# Substitutions in a nanobody directed at archaeal Rpo5

The target was the archaeal DNA-directed RNA polymerase subunit Rpo5: MPKKSKKKKVEKGKKEKLRSHSEIDITQHYLVPKHEILSEEEKKELLEKYKVKLEDLPKILITDPAISKLNPKPGDIVRIVRMDPVAGESVYYRVVIEE

The starting binder was a nanobody: EVQLVESGGGLVQPGGSLRLSCAASGGTIRSSEIGWFRQAPGKEREFVAAIIVALGLPAYADSVKGRFTISADNSKNTAYLQMNSLKPEDTAVYYCAKDKFNRWADWGQGTLVTVSS

Backbone model:
């Protein structure tokens, strides 16, 4: 006779809640990337490496919660490091704007 | 507002190839990140690939690495997903999306890919 059958009945009611919670987790939990502001030296190196101008980069608002605590300035470049447990590290870039 | 229209979906046998297109209008994709996502019946939408268009810098989900290639053509304001070595588990509706301020904000209506013998 299984001694764990009582615990399983209680957990059946959680499935309906997890669907809503899963939408939040997809955007927040495993894809919550590390955000950091590039130094002026790193910024120049990036723009030269890819031969682009700041206006060519995707944008992030200065008020974005991911960077607000980093005291960003307009024109800063944010490096975004996404950690996928299976795929590994991915690095992305965005330029800070006020609008 | 940018509008995105996916195309190129269809029925294909396992091991086959398809190329999806994501045509944008109402704004340029050059200064954007474009992503591809997919949703199989009864499952949640999942990330497939993304590209920072101006940098040509791609990223892929592990399940598609080596089989799928994301690219963009600024002159046509269009992003592409080349899908090779397709498997039945790749069957899904594929959506493209454009970022806005570090969020996936503009979405297409999707194109169906069915991989079946």
């Amino acid at each position: 006779m299984p001694k764990k059958s009582k615990k399983k009945k209680v957990e059946k009611g959680k499935k309906e809640k997890l669907r809503s919670h899963s939408e939040i987790d997809i955007t927040q939990h495993y894809l919550v990337p590390k955000h950091e502001i590039l130094s002026e030296e790193e910024k120049k190196e990036l723009l030269e490496k890819y031969k682009v101008k700041l206006e060519d980069l995707p944008k992030i608002l200065i008020t974005d919660p991911a960077i607000s605590k980093l005291n960003p300035k307009p024109g800063d470049i944010v490096r975004i490091v996404r950690m996928d447990p299976v795929a590994g590290e991915s690095v992305y870039y965005r330029v800070v704007i006020e609008e | 507002e940018v509008q995105l229209v996916e195309s190129g979906g269809g029925l294909v046998q396992p091991g086959g190839s398809l190329r999806l297109s994501c045509a944008a209008s109402g704004g340029t994709i050059r200064s954007s990140e474009i992503g591809w996502f997919r949703q199989a019946p009864g499952k949640e939408r999942e990330f497939v690939a993304a590209i920072i268009v101006a940098l040509g810098l791609p990223a892929y989900a592990d399940s598609v690495k080596g089989r799928f290639t994301i690219s963009a053509d600024n002159s046509k304001n269009t992003a592409y997903l080349q899908m090779n070595s397709l498997k039945p588990e790749d069957t899904a509706v594929y959506y493209c999306a454009k970022d806005k301020f570090n969020r996936w904000a503009d979405w297409g209506q999707g194109t169906l890919v069915t991989v079946s013998s």

Both chains are numbered sequentially, without an antibody numbering scheme. The binder's CDR1 lay against target D56, and its CDR2 covered a largely hydrophobic patch including target Y50, V52, L57, P58, Y92 and Y93. CDR3 reached target H35, K59, I60, L61, D64, R94 and I97.

All structures and binding effects here are model predictions, not experimental findings. Each trial altered the best binder so far, called the parent sequence, and was compared with it. Substitutions were carried forward only where stated.

## Trial 1: L55W and F101R

Binder L55 had touched target Y50, V52 and L57, while binder F101 had rested on target K59, L61 and I97. The predicted effect of L55W and F101R on binding was detrimental. W55 additionally reached target L46 and Y93. R101 formed a salt bridge with target E99 but lost K59 and I97. Either substitution could have been responsible.

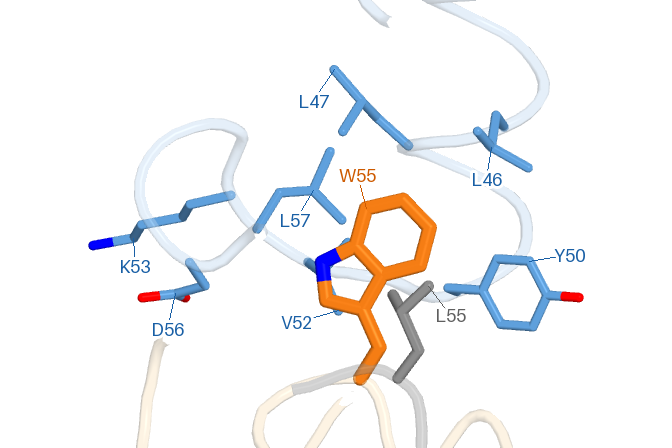
L55W near target L46, Y50, V52 and L57, with the old side chain gray, the new one orange and target residues blue. Each close-up shows one of several predicted models, with close polar atoms joined by dashes; the text goes by what most predictions agree on, which may be fewer bonds.

## Trial 2: F101S

F101S removed the ring lying against target K59, L61 and I97. Predicted recognition of the target was poorer, and no reliable binding arrangement emerged. Serine was probably too small and polar to cover that surface.

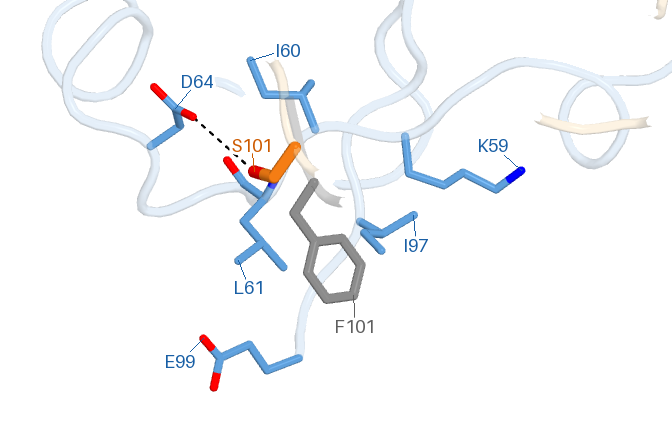
F101S near target K59, L61 and I97.

## Trial 3: L55F

L55F replaced the leucine contacting target Y50, V52 and L57. The variant's predicted affinity decreased. The complex could not be modelled with confidence, though a rigid ring may have fitted the patch poorly.

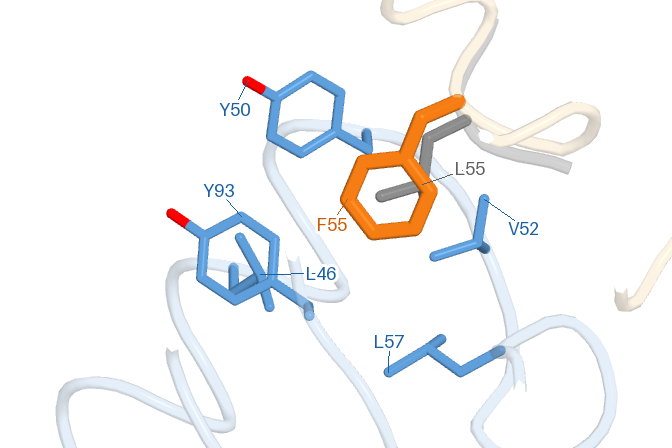
L55F near target Y50, V52 and L57.

## Trial 4: R30Y

R30Y replaced a CDR1 arginine that had formed a salt bridge with target D56. The variant was predicted to bind more tightly and became the parent sequence. Y30 lay against target D56, while binder framework residues F47 and D62 gained contact with target A87 and a backbone hydrogen bond to target V86, respectively. Covering D56 apparently served better than pairing with its charge, perhaps because exposed salt bridges compete with water.

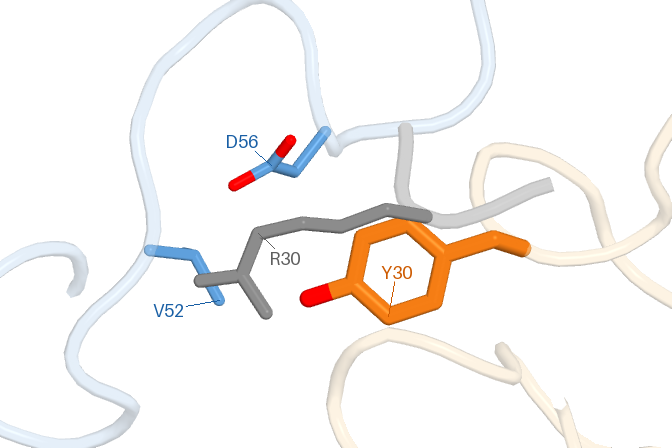
R30Y near target V52 and D56.

## Trial 5: D99Q

Binder D99 had formed a salt bridge with target R94. Following D99Q, predicted affinity was maintained. Q99 still rested against that arginine, suggesting that the charge was dispensable, possibly because binder E33 also paired with it.

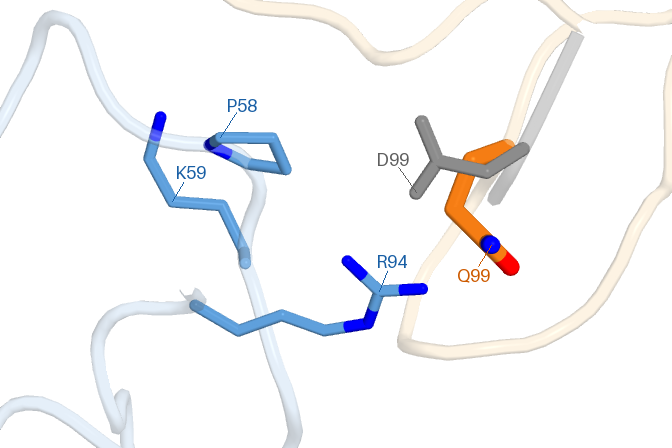
D99Q near target P58, K59 and R94.

## Trial 6: F101R

F101R, now alone, replaced the ring on target K59, L61 and I97. Its computed effect on binding was unfavorable. R101 kept target L61 and I97 and paired with E99, but the binder shifted and its N102 lost a hydrogen bond to target H35. A positive charge may have been unwelcome beside target K59.

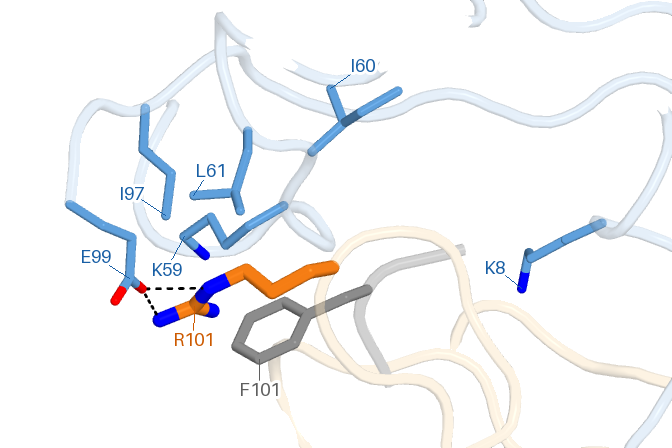
F101R near target K59, L61, I97 and E99.

## Trial 7: I52V and W104F

Binder I52 had contacted target P58 and Y92, whereas binder W104 had only grazed target T27. With I52V and W104F, modelled recognition was poorer. V52 lost target Y92, F104 made no lasting contact, and the binder moved, breaking the backbone hydrogen bond between its N102 and target K59. Valine may have been too short, but neither substitution was tested alone.

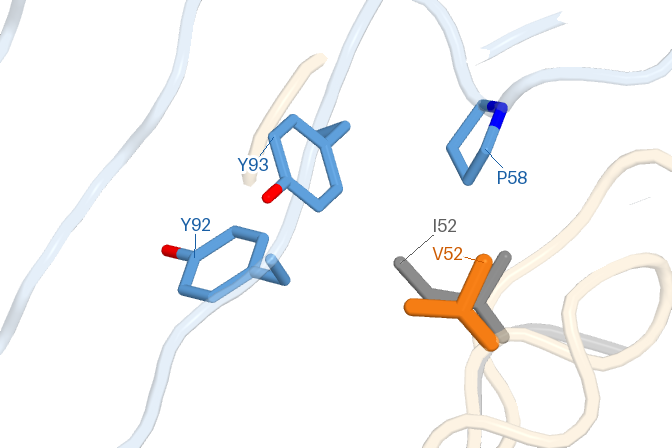
I52V near target P58, Y92 and Y93.

## Trial 8: A105S

A105S altered a CDR3 residue with no consistent target contact. The variant's predicted affinity was maintained. Serine also stayed clear of the target, and the few contacts lost elsewhere apparently mattered little.

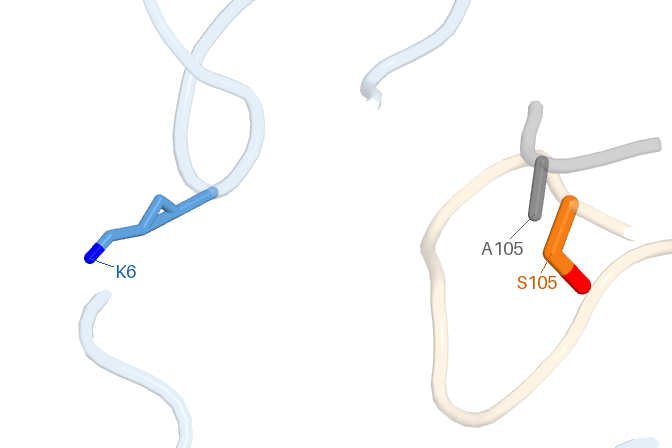
A105S with target K6.

## Trial 9: L55Y

L55Y placed a phenol where leucine had met target Y50, V52 and L57. Binding was predicted to be far looser than the parent's. Y55 hydrogen-bonded to the backbone of target Y93 but lost V52. Binder E33 and A59 left target Y92, and binder L57 left Y93, so accommodating the ring probably disturbed neighboring packing.

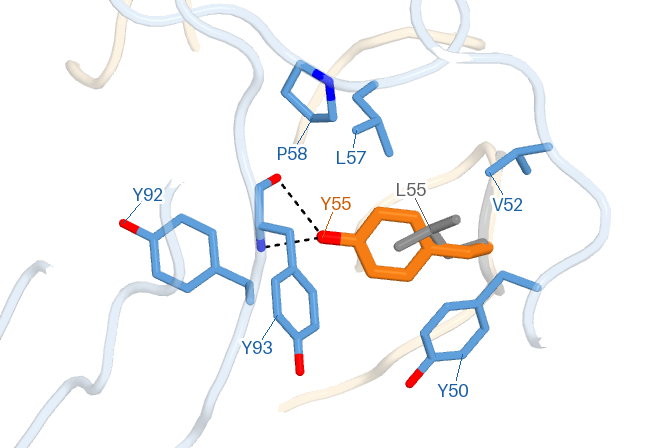
L55Y near target Y50, V52, L57 and Y93.

## Trial 10: I52P

Binder I52 had bridged target P58 and Y92. Following I52P, predicted affinity decreased. Proline retained only P58, the binder shifted, and its N102 lost the hydrogen bond to target H35. As with valine, reach may have been lacking, and proline also constrains the backbone.

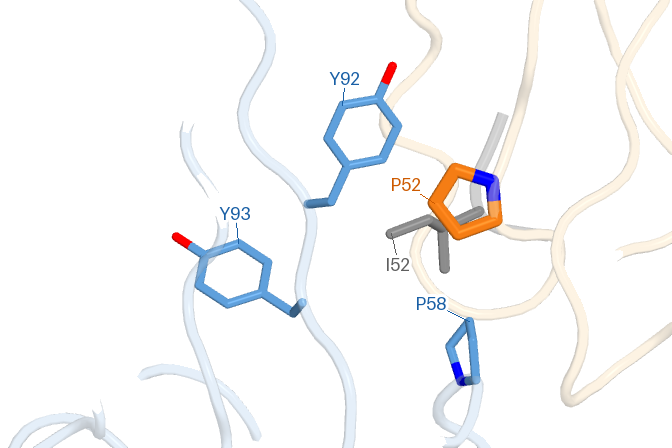
I52P near target P58, Y92 and Y93.

## Trial 11: F101I

F101I put a branched aliphatic side chain in place of the ring on target K59, L61 and I97. The predicted effect was detrimental. I101 traded target I97 for I60, and the binder shifted, bringing its D62 near the like-charged target D84. Binder N102 exchanged its hydrogen bond to target H35 for one to D64. Hydrophobicity alone seemed insufficient at position 101.

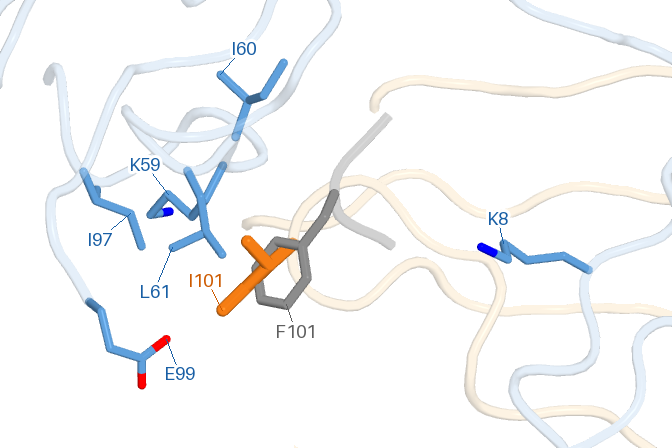
F101I near target K59, I60, L61 and I97.

## Trial 12: L55F

L55F again replaced the leucine on target Y50, V52 and L57, this time alongside binder Y30. Predicted recognition was much poorer. Once more no dependable arrangement emerged, consistent with an aromatic ring fitting badly here.

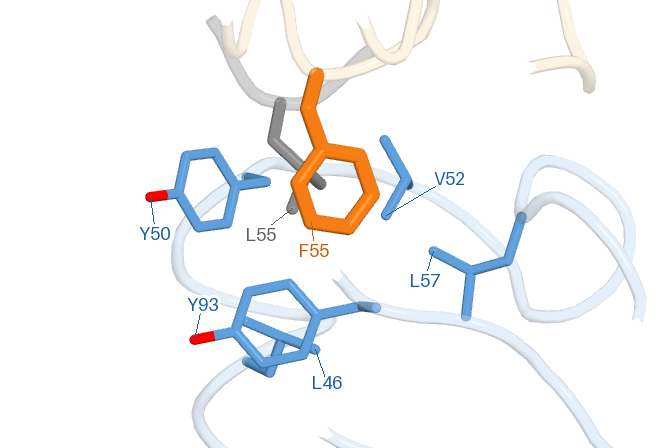
L55F near target L46, Y50, V52 and L57.

## Trial 13: L55M and F101Y

Binder L55 had contacted target Y50, V52 and L57, and binder F101 target K59, L61 and I97. With L55M and F101Y, predicted affinity increased, and both entered the parent sequence. Each kept its predecessor's contacts, and M55 added target L46 and Y93. Methionine's flexibility plausibly gave reach without crowding, while tyrosine preserved the ring, but their contributions could not be separated.

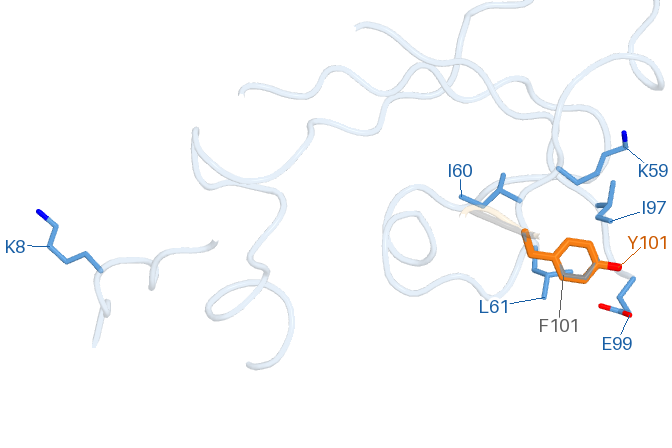
F101Y near target K59, L61 and I97.

## Trial 14: W104Y

W104Y changed a tryptophan that had no persistent target contact in this parent. The variant was predicted to bind more tightly and became the parent sequence. Y104 only brushed target R82. The binder shifted, its D99 packing against target R94, while its N102 lost the backbone bond to target K59 and its R103 the salt bridge to target D64. These contacts did not clearly explain the gain.

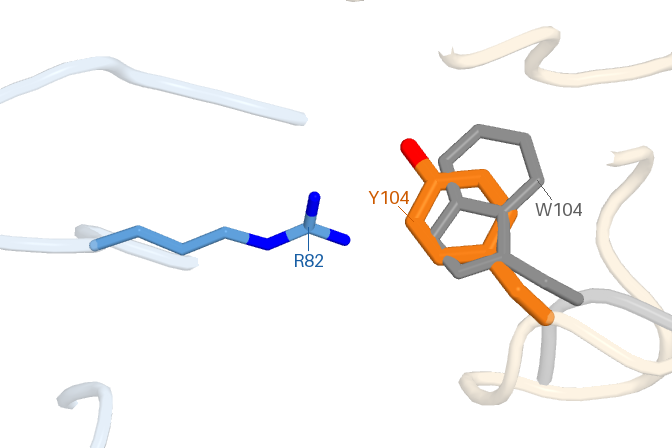
W104Y near target R82.

## Trial 15: L57F and N102D

Binder L57 had touched target Y50 and Y93. Binder N102 had hydrogen-bonded to target H35 and R94 and lain against I60. Following L57F and N102D, predicted affinity fell sharply. F57 kept its contacts and added target V91. D102 lost both hydrogen bonds and sat near the acidic target D64, while the binder shifted and its D99 lost the salt bridge to target R94. Repulsion and lost bonds were plausible causes, although L57F could have contributed.

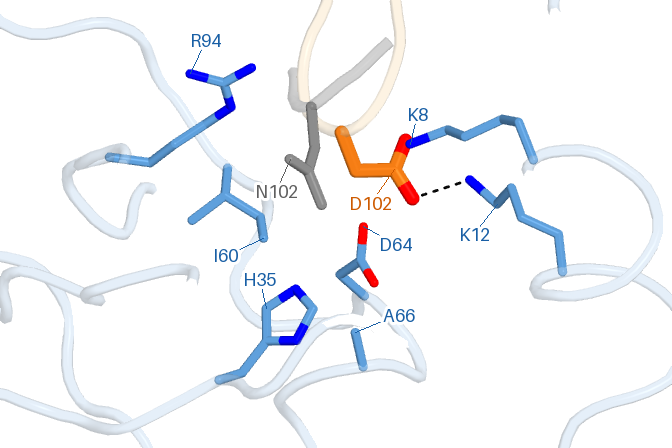
N102D near target H35, I60, D64 and R94.

## Trial 16: S32H

S32H enlarged a CDR1 residue that had scarcely reached target P58. The predicted effect on binding was neutral. Histidine made similarly faint contact, suggesting a peripheral position.

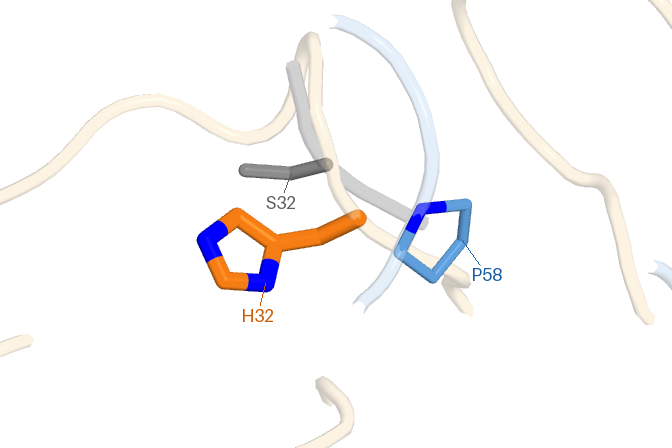
S32H near target P58.

## Trial 17: S31A

S31A removed the hydroxyl from a serine resting on target D56. Modelled recognition was intact. Alanine kept that contact despite a shift of the binder, so the hydroxyl probably contributed little.

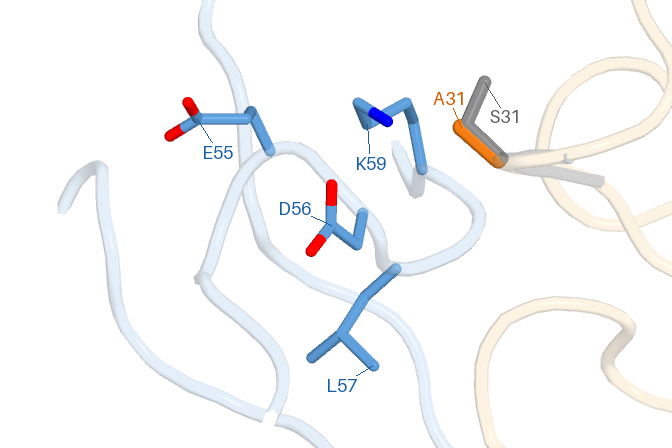
S31A near target E55, D56, L57 and K59, with the old binder overlaid on the new pose.

## The best design and what Rpo5 favors

The best design carried R30Y, L55M, F101Y and W104Y, had a confidently modelled interface, and was predicted to bind far better than the starting nanobody: EVQLVESGGGLVQPGGSLRLSCAASGGTIYSSEIGWFRQAPGKEREFVAAIIVAMGLPAYADSVKGRFTISADNSKNTAYLQMNSLKPEDTAVYYCAKDKYNRYADWGQGTLVTVSS

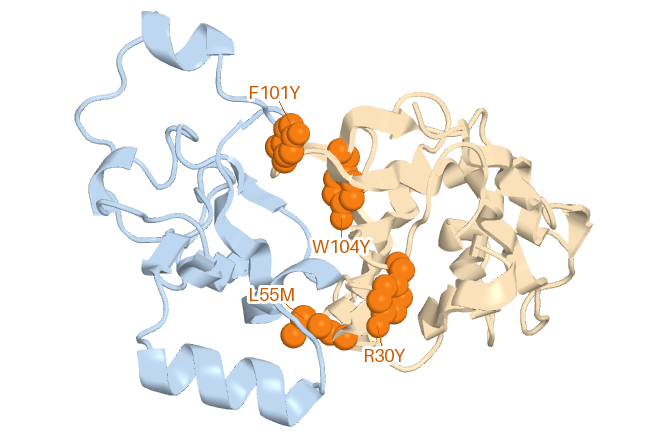
The final complex, with the target pale blue, the binder pale orange and side chains differing from the start as orange spheres.

The predictions favor hydrophobic coverage by CDR2. Binder position 55 suits a flexible, nonaromatic side chain such as leucine or methionine against target Y50, V52 and L57, and every variant with an aromatic ring there fared worse. At binder position 52, isoleucine spans target P58 and Y92, which valine and proline did not.

In CDR3, the predictions favor phenylalanine or tyrosine at 101, over target K59 and L61, rather than serine, arginine or isoleucine. They also support keeping binder N102 for hydrogen bonds to target H35 and R94, and tentatively avoiding an acid there, close to target D64. Tyrosine is preferred to tryptophan at binder position 104, for unclear reasons, and to arginine at 30, against target D56.

Binder E33 pairs with target R82 and R94 but was never varied, while positions 31, 32, 99 and 105 each tolerated the one substitution tried. Overall, the predictions favor preserving well-fitted packing over adding a salt bridge or hydrogen bond at its expense.